Substitutions in an antibody Fv directed at ribosomal protein S17

The target is ribosomal protein S17 from Acrasis kona.

Target sequence: MTNQRTSLIGRTLNILYKNYRGVVEKRRITIMSTFEGKTEYHPTHQQFIKAHYHERNDTRDFAVDDIIQFEFEEE

Starting Fv, numbered sequentially along each chain: VH: EVQLVESGGGLVQPGGSLRLSCAASGFTIIIYAMSWVRQAPGKGLEWVSVIDMDGNTNYADSVKGRFTISRHNSKNTLYLQMNSLRAEDTAVYYCARRYKNALVWGQGTTVTVSS VL: DIVMTQSPSFLSASVGDRVTITCRASQGIDSTLVAWYQQKPGKAPKLLIYAASILHSGVPSRFSGSGSGTEFTLTISSLQPEDFATYYCQQYRSGNIVTFGQGTKLEIK

Backbone model:
Amino acid sequence: MTNQRTSLIGRTLNILYKNYRGVVEKRRITIMSTFEGKTEYHPTHQQFIKAHYHERNDTRDFAVDDIIQFEFEEE
Amino acid sequence: EVQLVESGGGLVQPGGSLRLSCAASGFTIIIYAMSWVRQAPGKGLEWVSVIDMDGNTNYADSVKGRFTISRHNSKNTLYLQMNSLRAEDTAVYYCARRYKNALVWGQGTTVTVSS
Amino acid sequence: DIVMTQSPSFLSASVGDRVTITCRASQGIDSTLVAWYQQKPGKAPKLLIYAASILHSGVPSRFSGSGSGTEFTLTISSLQPEDFATYYCQQYRSGNIVTFGQGTKLEIK
Repeated sequence: MTNQRTSLIGRTLNILYKNYRGVVEKRRITIMSTFEGKTEYHPTHQQFIKAHYHERNDTRDFAVDDIIQFEFEEE
Repeated sequence: EVQLVESGGGLVQPGGSLRLSCAASGFTIIIYAMSWVRQAPGKGLEWVSVIDMDGNTNYADSVKGRFTISRHNSKNTLYLQMNSLRAEDTAVYYCARRYKNALVWGQGTTVTVSS
Repeated sequence: DIVMTQSPSFLSASVGDRVTITCRASQGIDSTLVAWYQQKPGKAPKLLIYAASILHSGVPSRFSGSGSGTEFTLTISSLQPEDFATYYCQQYRSGNIVTFGQGTKLEIK
């Protein structure tokens, strides 16, 4: 029986992400939660992933629309 | 290039079942809100169902208890299981992705529920 | 529930005309959640306007959107032959739920 995973919380992704200045970089994130709203850097209502950002060892909000590509890390 | 390709439509009798598929390419569906939207012949657009990145689902009242949205992440495919089909379920069914608070649409697959 | 009501439901116009289609929400909505689509027979809808007023890439500048609160408009400044189609407004609601207007069919006079 094949059962697909329905939640990303706790998963680690390697994403290709475009920041608010348009700079594209790879980032390693572990998903903590999701929300809709606005942030300091994204004044339009949209979808976000709140995640642990491993390269900086802090928590950040990533706009879903700005994720260009991603891959799961093996668990 | 983002593409959404629906399949699985066909002719089915009232009370029957079908499963629709939507194969996505150019993006990975798991982090996006993915919807089904339908359009009966000569009628307007009707939102049917959504699954979000957390796996939470919502359904239009007209299909609750009969339709189930799901996804298969490794196949990058969205599904709509349709049970207890009725004549009023006859429509073109579109797969769609939330982007910029709008929808990016597939080309649709036709479901006809008729004796 | 937020209901989107379009007016008019049907519009007959000539090439070169300026046309305006109105979408009214039953409650105030954030304009960034509003979109407009064009649909031709046998085709999937195409995005015209998102966030109430921003043109989608490749959409001709004769299309414009405006509005806030409960009233949103789509305007075509000078109607072209390829613009005869059905137009839908749409909003996103919480829970990723989508509500559409009932549509406006724009036909050649």

All structures and outcomes described here come from prediction rather than measurement.

1. The first mutant carries VH I30M, D54V and R98H. In the starting Fv, which is the initial working design, Ile30 rests against target Leu8, Phe70 and Phe72, Asp54 hydrogen-bonds to target Thr34, and Arg98 forms a salt bridge with target Glu36 while touching Gln47. The substitutions leave the Fv a far weaker predicted binder. No reliable complex emerges, so the new contacts are unknown, though losing the hydrogen bond and the charge pair is a plausible cause. The starting Fv is kept.

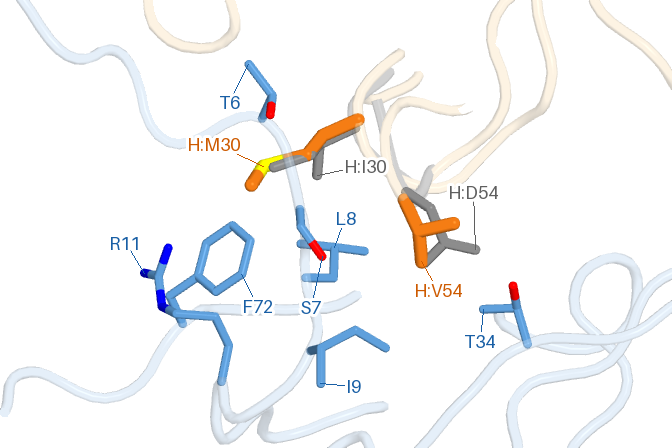
VH I30M and D54V near target Leu8, Thr34 and Phe72, with old side chains in gray, new ones in orange and target residues in blue. Here and below, any dashes link polar atoms that lie close in one sampled model; the discussion ignores those that don't recur across predictions.

2. This mutant combines VH Y32W, R98L and N101L. Tyr32 touches target Val64 and hydrogen-bonds to the Ile67 backbone, Arg98 pairs with target Glu36, and Asn101 bonds to the backbone of target His45. Predicted affinity falls steeply relative to the working design, which is retained. The Fv cannot be placed with confidence. Leucine side chains form neither salt bridges nor hydrogen bonds, so they probably suit this polar patch poorly.

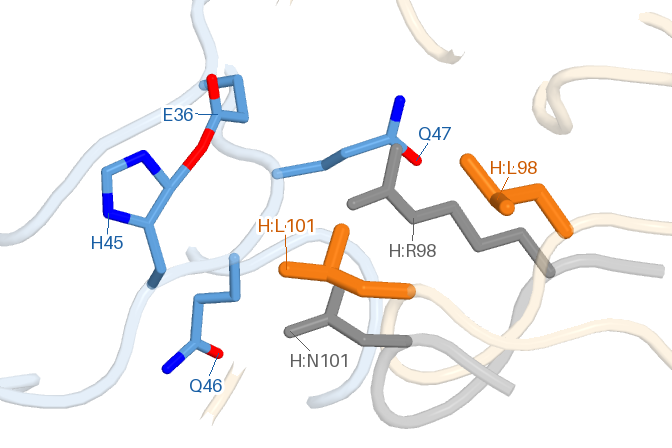
VH N101L and R98L beside target Glu36, His45 and Gln47.

3. VH T28I, Y32F and R98H replace residues that contact target Phe70, Val64 and Glu36, respectively. The mutant is expected to bind far less avidly than the working design and is set aside. Its binding geometry is uncertain, but phenylalanine lacks the tyrosine hydroxyl, and histidine is shorter than arginine and mostly uncharged. Loss of VH Arg98 is common to every mutant so far, which makes it a suspect without isolating it.

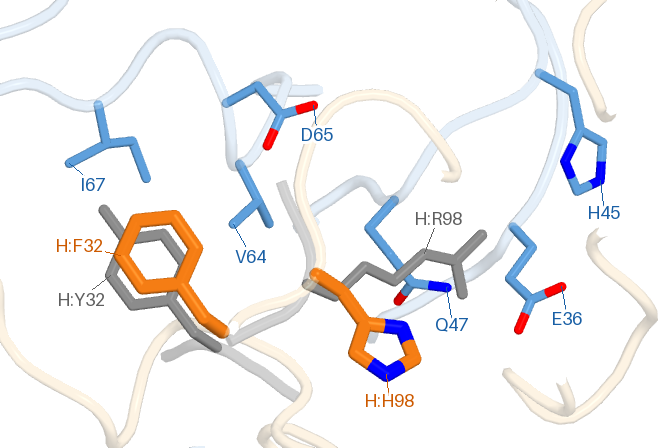
VH R98H and Y32F with target Glu36, Gln47, Val64 and Ile67.

4. Next come VH T28R, D54E and G55E. Thr28 lies against target Phe70, Asp54 bonds to target Thr34, and Gly55 only grazes target Thr6. Introduced together, these substitutions greatly improve predicted binding, and the mutant becomes the working design. Glu54 keeps the bond to target Thr34 and also reaches its backbone and Ile9, while Arg28 and Glu55 touch what their predecessors did. VH Met53 trades target Ile49 for Gln47 and Val64, and VH Arg71 loses its bond to the target Thr6 backbone. Glutamate's extra methylene may supply useful reach, although the gain belongs to the three substitutions jointly.

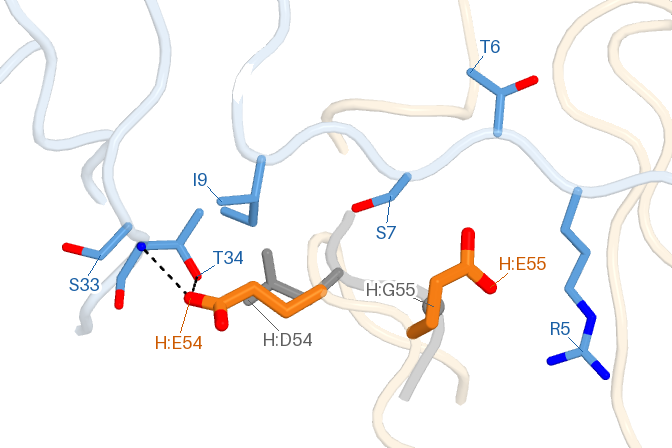
VH D54E and G55E next to target Thr6, Ile9 and Thr34.

5. VH R28F and A33G are combined with VL T32S. Arg28 leans on target Phe70, Ala33 brushes target Gln47, and Thr32 sits against target Thr44. The result is expected to be a much weaker binder and is not carried forward. Phe28 still meets target Phe70, but Ser32 exchanges the packing for a bond to the target His45 backbone, and VL Asn96 loses its bond to target Gln47. Reduced packing and a more flexible VH backbone at the glycine may both contribute.

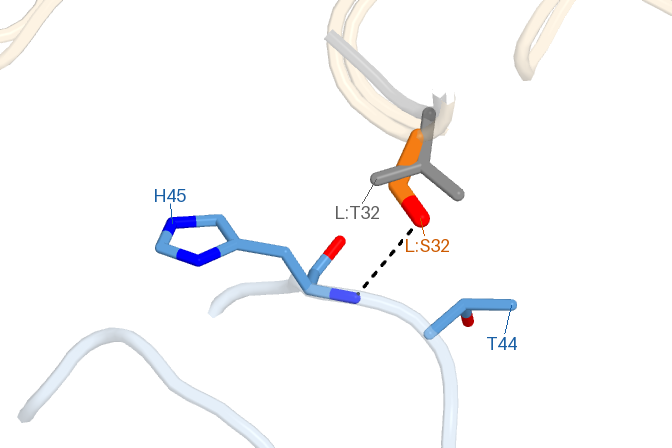
VL T32S beside target Thr44 and His45.

6. VH Y32R and E54D alter the tyrosine on target Val64 and the glutamate on target Ile9 and Thr34. Computed affinity decreases relative to the working design, which stands. Arg32 stays on target Val64 and adds a salt bridge to Asp65. Asp54, however, no longer reaches target Ile9 or the Thr34 backbone, and VH Met53 leaves target Gln47. The new charge pair apparently cannot repay the combined cost of a shorter acid and a missing ring.

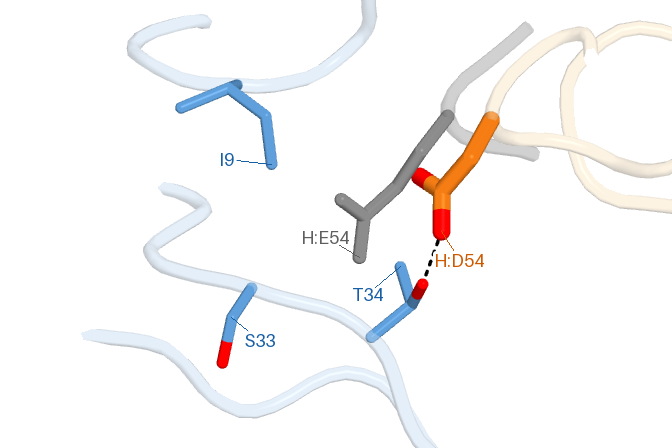
VH E54D with target Ile9, Ser33 and Thr34.

7. In VH R28I and E55G, the outgoing arginine contacts target Phe70 and the outgoing glutamate scarcely meets target Thr6. This mutant is predicted to bind much less avidly, so the working design is unchanged. Ile28 remains on target Phe70, although VH Ile30 loses it. Hydrogen bonds appear from VH Gly55 and Arg71 to the target Thr6 backbone, and from VH Met53 to that of target Leu8. These contacts do not explain so large a decline.

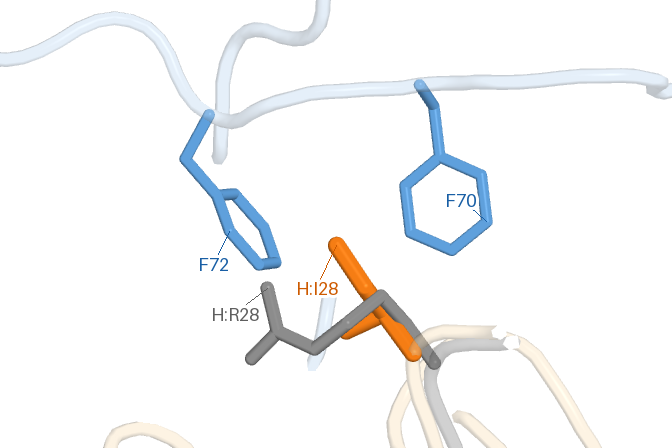
VH R28I near target Phe70 and Phe72.

8. VH I31F and Y32W are joined by VL T32R. Ile31 nestles among target Leu8, Ile67 and Phe70, Tyr32 covers target Val64, and Thr32 meets target Thr44. When introduced, the substitutions severely impair predicted binding, and they are dropped. There is no dependable model of the complex. All three side chains grow, so crowding is a reasonable inference.

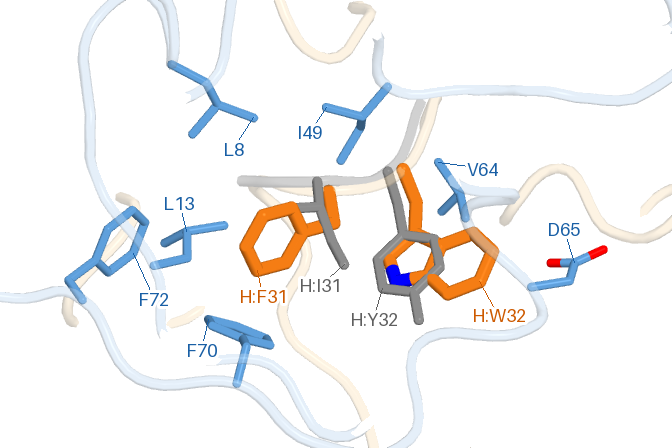
VH I31F and Y32W among target Leu8, Val64, Phe70 and Phe72.

9. This mutant has VH I30V and Y32P with VL L33F. Ile30 spans target Leu8, Phe70 and Phe72, Tyr32 touches target Val64, and Leu33 rests on target His45. The changes leave a far weaker binder in the prediction, and the working design stays. Val30 falls short of target Phe72, Pro32 hardly reaches target Val64, and Phe33 retains target His45. VH Ile31 also loses target Leu8, while VH Met53 switches partners. Thinner coverage of the hydrophobic surface is a likely cause.

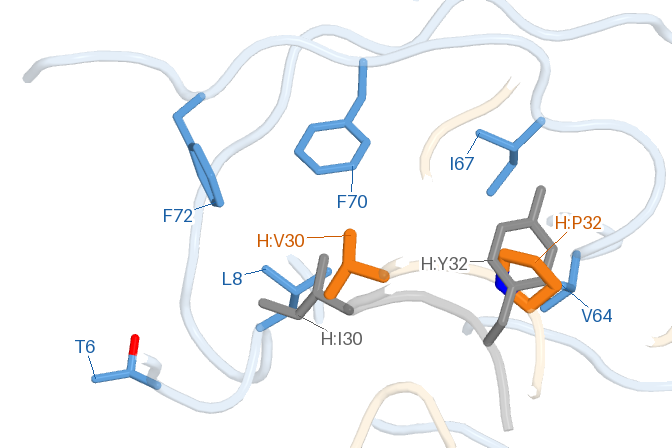
VH I30V and Y32P with target Leu8, Val64, Phe70 and Phe72.

10. VH I30Y and Y32L with VL L33V replace the same residues, two on the target's hydrophobic surface and one on its His45. Modelled affinity drops sharply relative to the working design, which is kept. Tyr30 preserves the isoleucine's contacts and adds a hydrogen bond to target Arg11, but Leu32 only skims target Val64 and Val33 makes no lasting contact. VH Glu54 loses target Ile9 and the Thr34 backbone, and VL Asn96 loses target Gln47. These scattered losses probably outweigh the new bond.

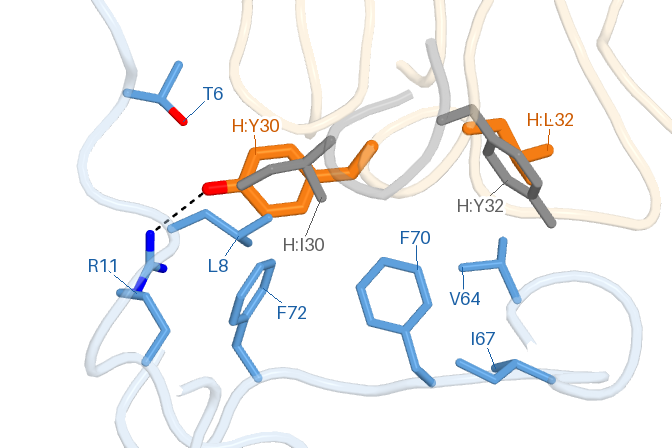
VH I30Y and Y32L near target Leu8, Arg11, Val64 and Phe70.

11. VH M53Q, E54D and E55G change consecutive residues of CDR-H2. Met53 packs against target Thr34, Gln47 and Val64, Glu54 engages target Ile9 and Thr34, and Glu55 lightly touches target Thr6. The mutant is expected to bind far less avidly than the working design and is discarded. Gln53 makes only glancing contacts, Asp54 holds target Thr34 without the backbone bond or Ile9, and Gly55 has no steady partner. The loop seems to lose both nonpolar packing and reach.

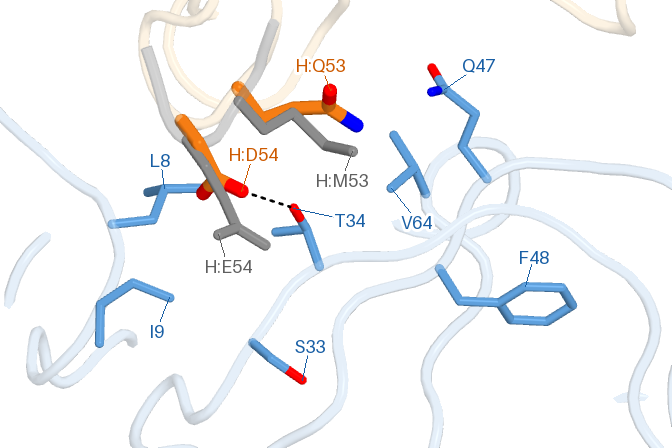
VH M53Q and E54D beside target Ile9, Thr34, Gln47 and Val64.

12. VH E54Y and N101D replace residues that hydrogen-bond to the target backbone at Thr34 and His45, respectively. In this Fv, the pair is predicted to impair binding greatly and is not adopted. No trustworthy placement is obtained. Tyrosine may be too bulky for the glutamate's site, and aspartate cannot donate a side-chain hydrogen bond as asparagine can.

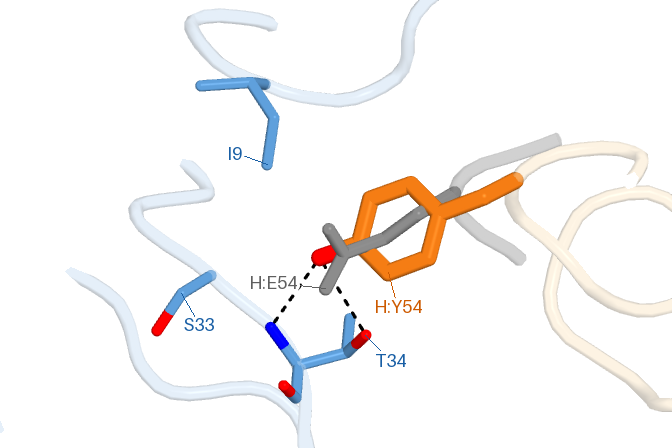
VH E54Y with target Ile9, Ser33 and Thr34.

13. VH R28K and R98Q exchange two arginines, the first on target Phe70 and the second on target Glu36 and Gln47. They leave the Fv a much weaker predicted binder, so both arginines stay. Lys28 and Gln98 maintain the packing, but the salt bridge disappears, as does the bond from VH Asn101 to target His45. VH Ile31 gains target Val64, and VH Lys100 gains target Gln46. The missing charge pair is the simplest explanation, though the lysine may share the blame.

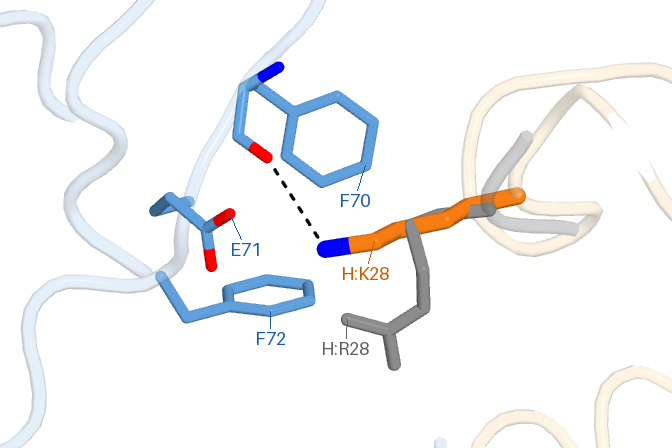
VH R28K next to target Phe70, Glu71 and Phe72.

14. VH Y32F and VL L33V modify side chains lying on target Val64 and His45, respectively. Predicted affinity is lower than that of the working design, which again stands. Both new residues keep those partners, so the contacts offer no clear reason. The lost hydroxyl or the shorter VL side chain could be responsible.

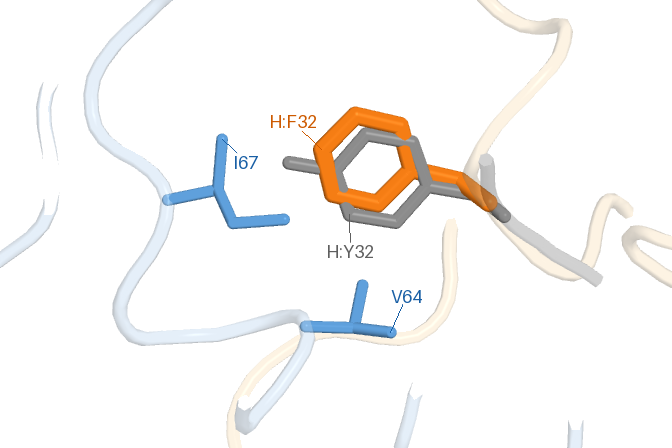
VH Y32F beside target Val64 and Ile67.

15. VH N101A and VL L33T both adjoin target His45, where Asn101 bonds to the backbone and Leu33 provides packing. The mutant is predicted to bind more avidly than the working design, and takes its place. Ala101 makes only slight contact with target His45, while Thr33 stays against it. VH Arg98 gains a hydrogen bond to target Gln47 as VL Asn96 loses one, and VH Ile31 and Lys100 gain packing on target Val64 and Asp65, respectively. Smaller side chains may let the neighbouring loops settle closer, but neither substitution is tested alone.

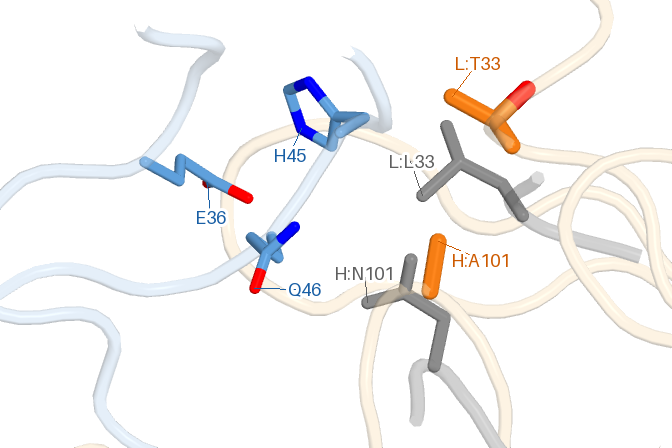
VL L33T and VH N101A near target Glu36, His45 and Gln46.

16. VH E55S and A101V replace a glutamate that now has no steady target partner and an alanine at the edge of target His45. Once introduced, they strongly impair modelled binding and are not kept. Ser55 meets target Arg5 and Val101 meets target His45, while VH Lys100 bonds to target Gln46 and VL Tyr92 to target Glu36. However, VH Glu54 loses its packing and backbone bond at target Thr34, and VH Ile31 leaves target Leu8. The new contacts may come at the price of shifting more valuable ones.

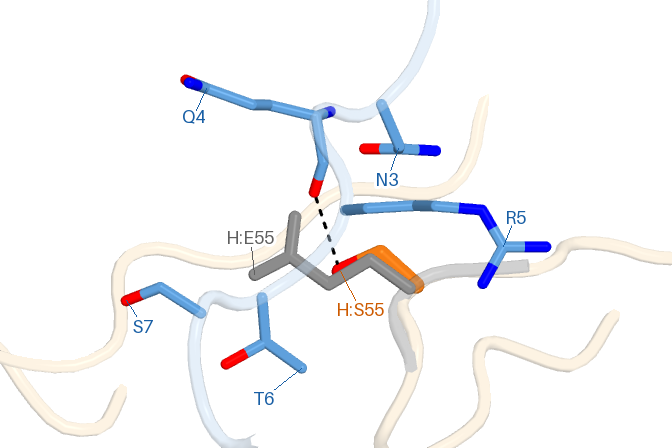
VH E55S alongside target Gln4, Arg5 and Thr6.

The best design overall is mutant 15, which carries VH T28R, D54E, G55E and N101A with VL L33T. It is predicted to bind far better than the starting Fv, and its interface is modelled with confidence.

Final Fv sequence: VH: EVQLVESGGGLVQPGGSLRLSCAASGFRIIIYAMSWVRQAPGKGLEWVSVIDMEENTNYADSVKGRFTISRHNSKNTLYLQMNSLRAEDTAVYYCARRYKAALVWGQGTTVTVSS VL: DIVMTQSPSFLSASVGDRVTITCRASQGIDSTTVAWYQQKPGKAPKLLIYAASILHSGVPSRFSGSGSGTEFTLTISSLQPEDFATYYCQQYRSGNIVTFGQGTKLEIK

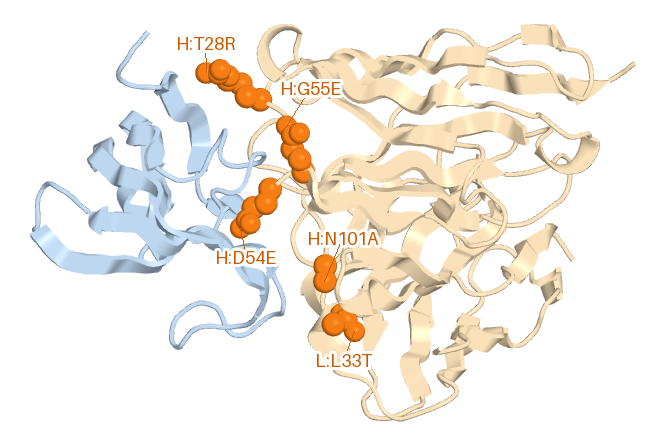
The whole final complex, with the target in pale blue, the Fv in pale orange and side chains that differ from the start as orange spheres.

Because every mutant combines substitutions, preferences at single positions remain inferences. On the target's hydrophobic surface of Leu8, Val64, Ile67, Phe70 and Phe72, the predictions favor isoleucines at VH 30 and 31, flanked by arginine at VH 28 and tyrosine at VH 32. Around target Thr34, they favor a flexible, nonpolar methionine at VH 53 and a glutamate at VH 54, long enough to reach the backbone. Glutamate at VH 55 accompanies the best designs, although no steady contact explains it.

On the polar side, the predictions favor complementary charges, above all VH Arg98 against target Glu36. VL Asp30 pairs with target Lys38, and VH Tyr99 and Lys100 contact target Asp65, but these positions are never varied. Near target Thr44 and His45, the preferred combination is compact, with alanine at VH 101 and threonines at VL 32 and 33.

The predictions argue against replacing VH Arg98 or Tyr32, shortening VH Glu54, resizing the paired isoleucines, or putting a larger hydrophobic residue at VH 101. They also disfavor gaining a hydrogen bond or salt bridge at the expense of established packing.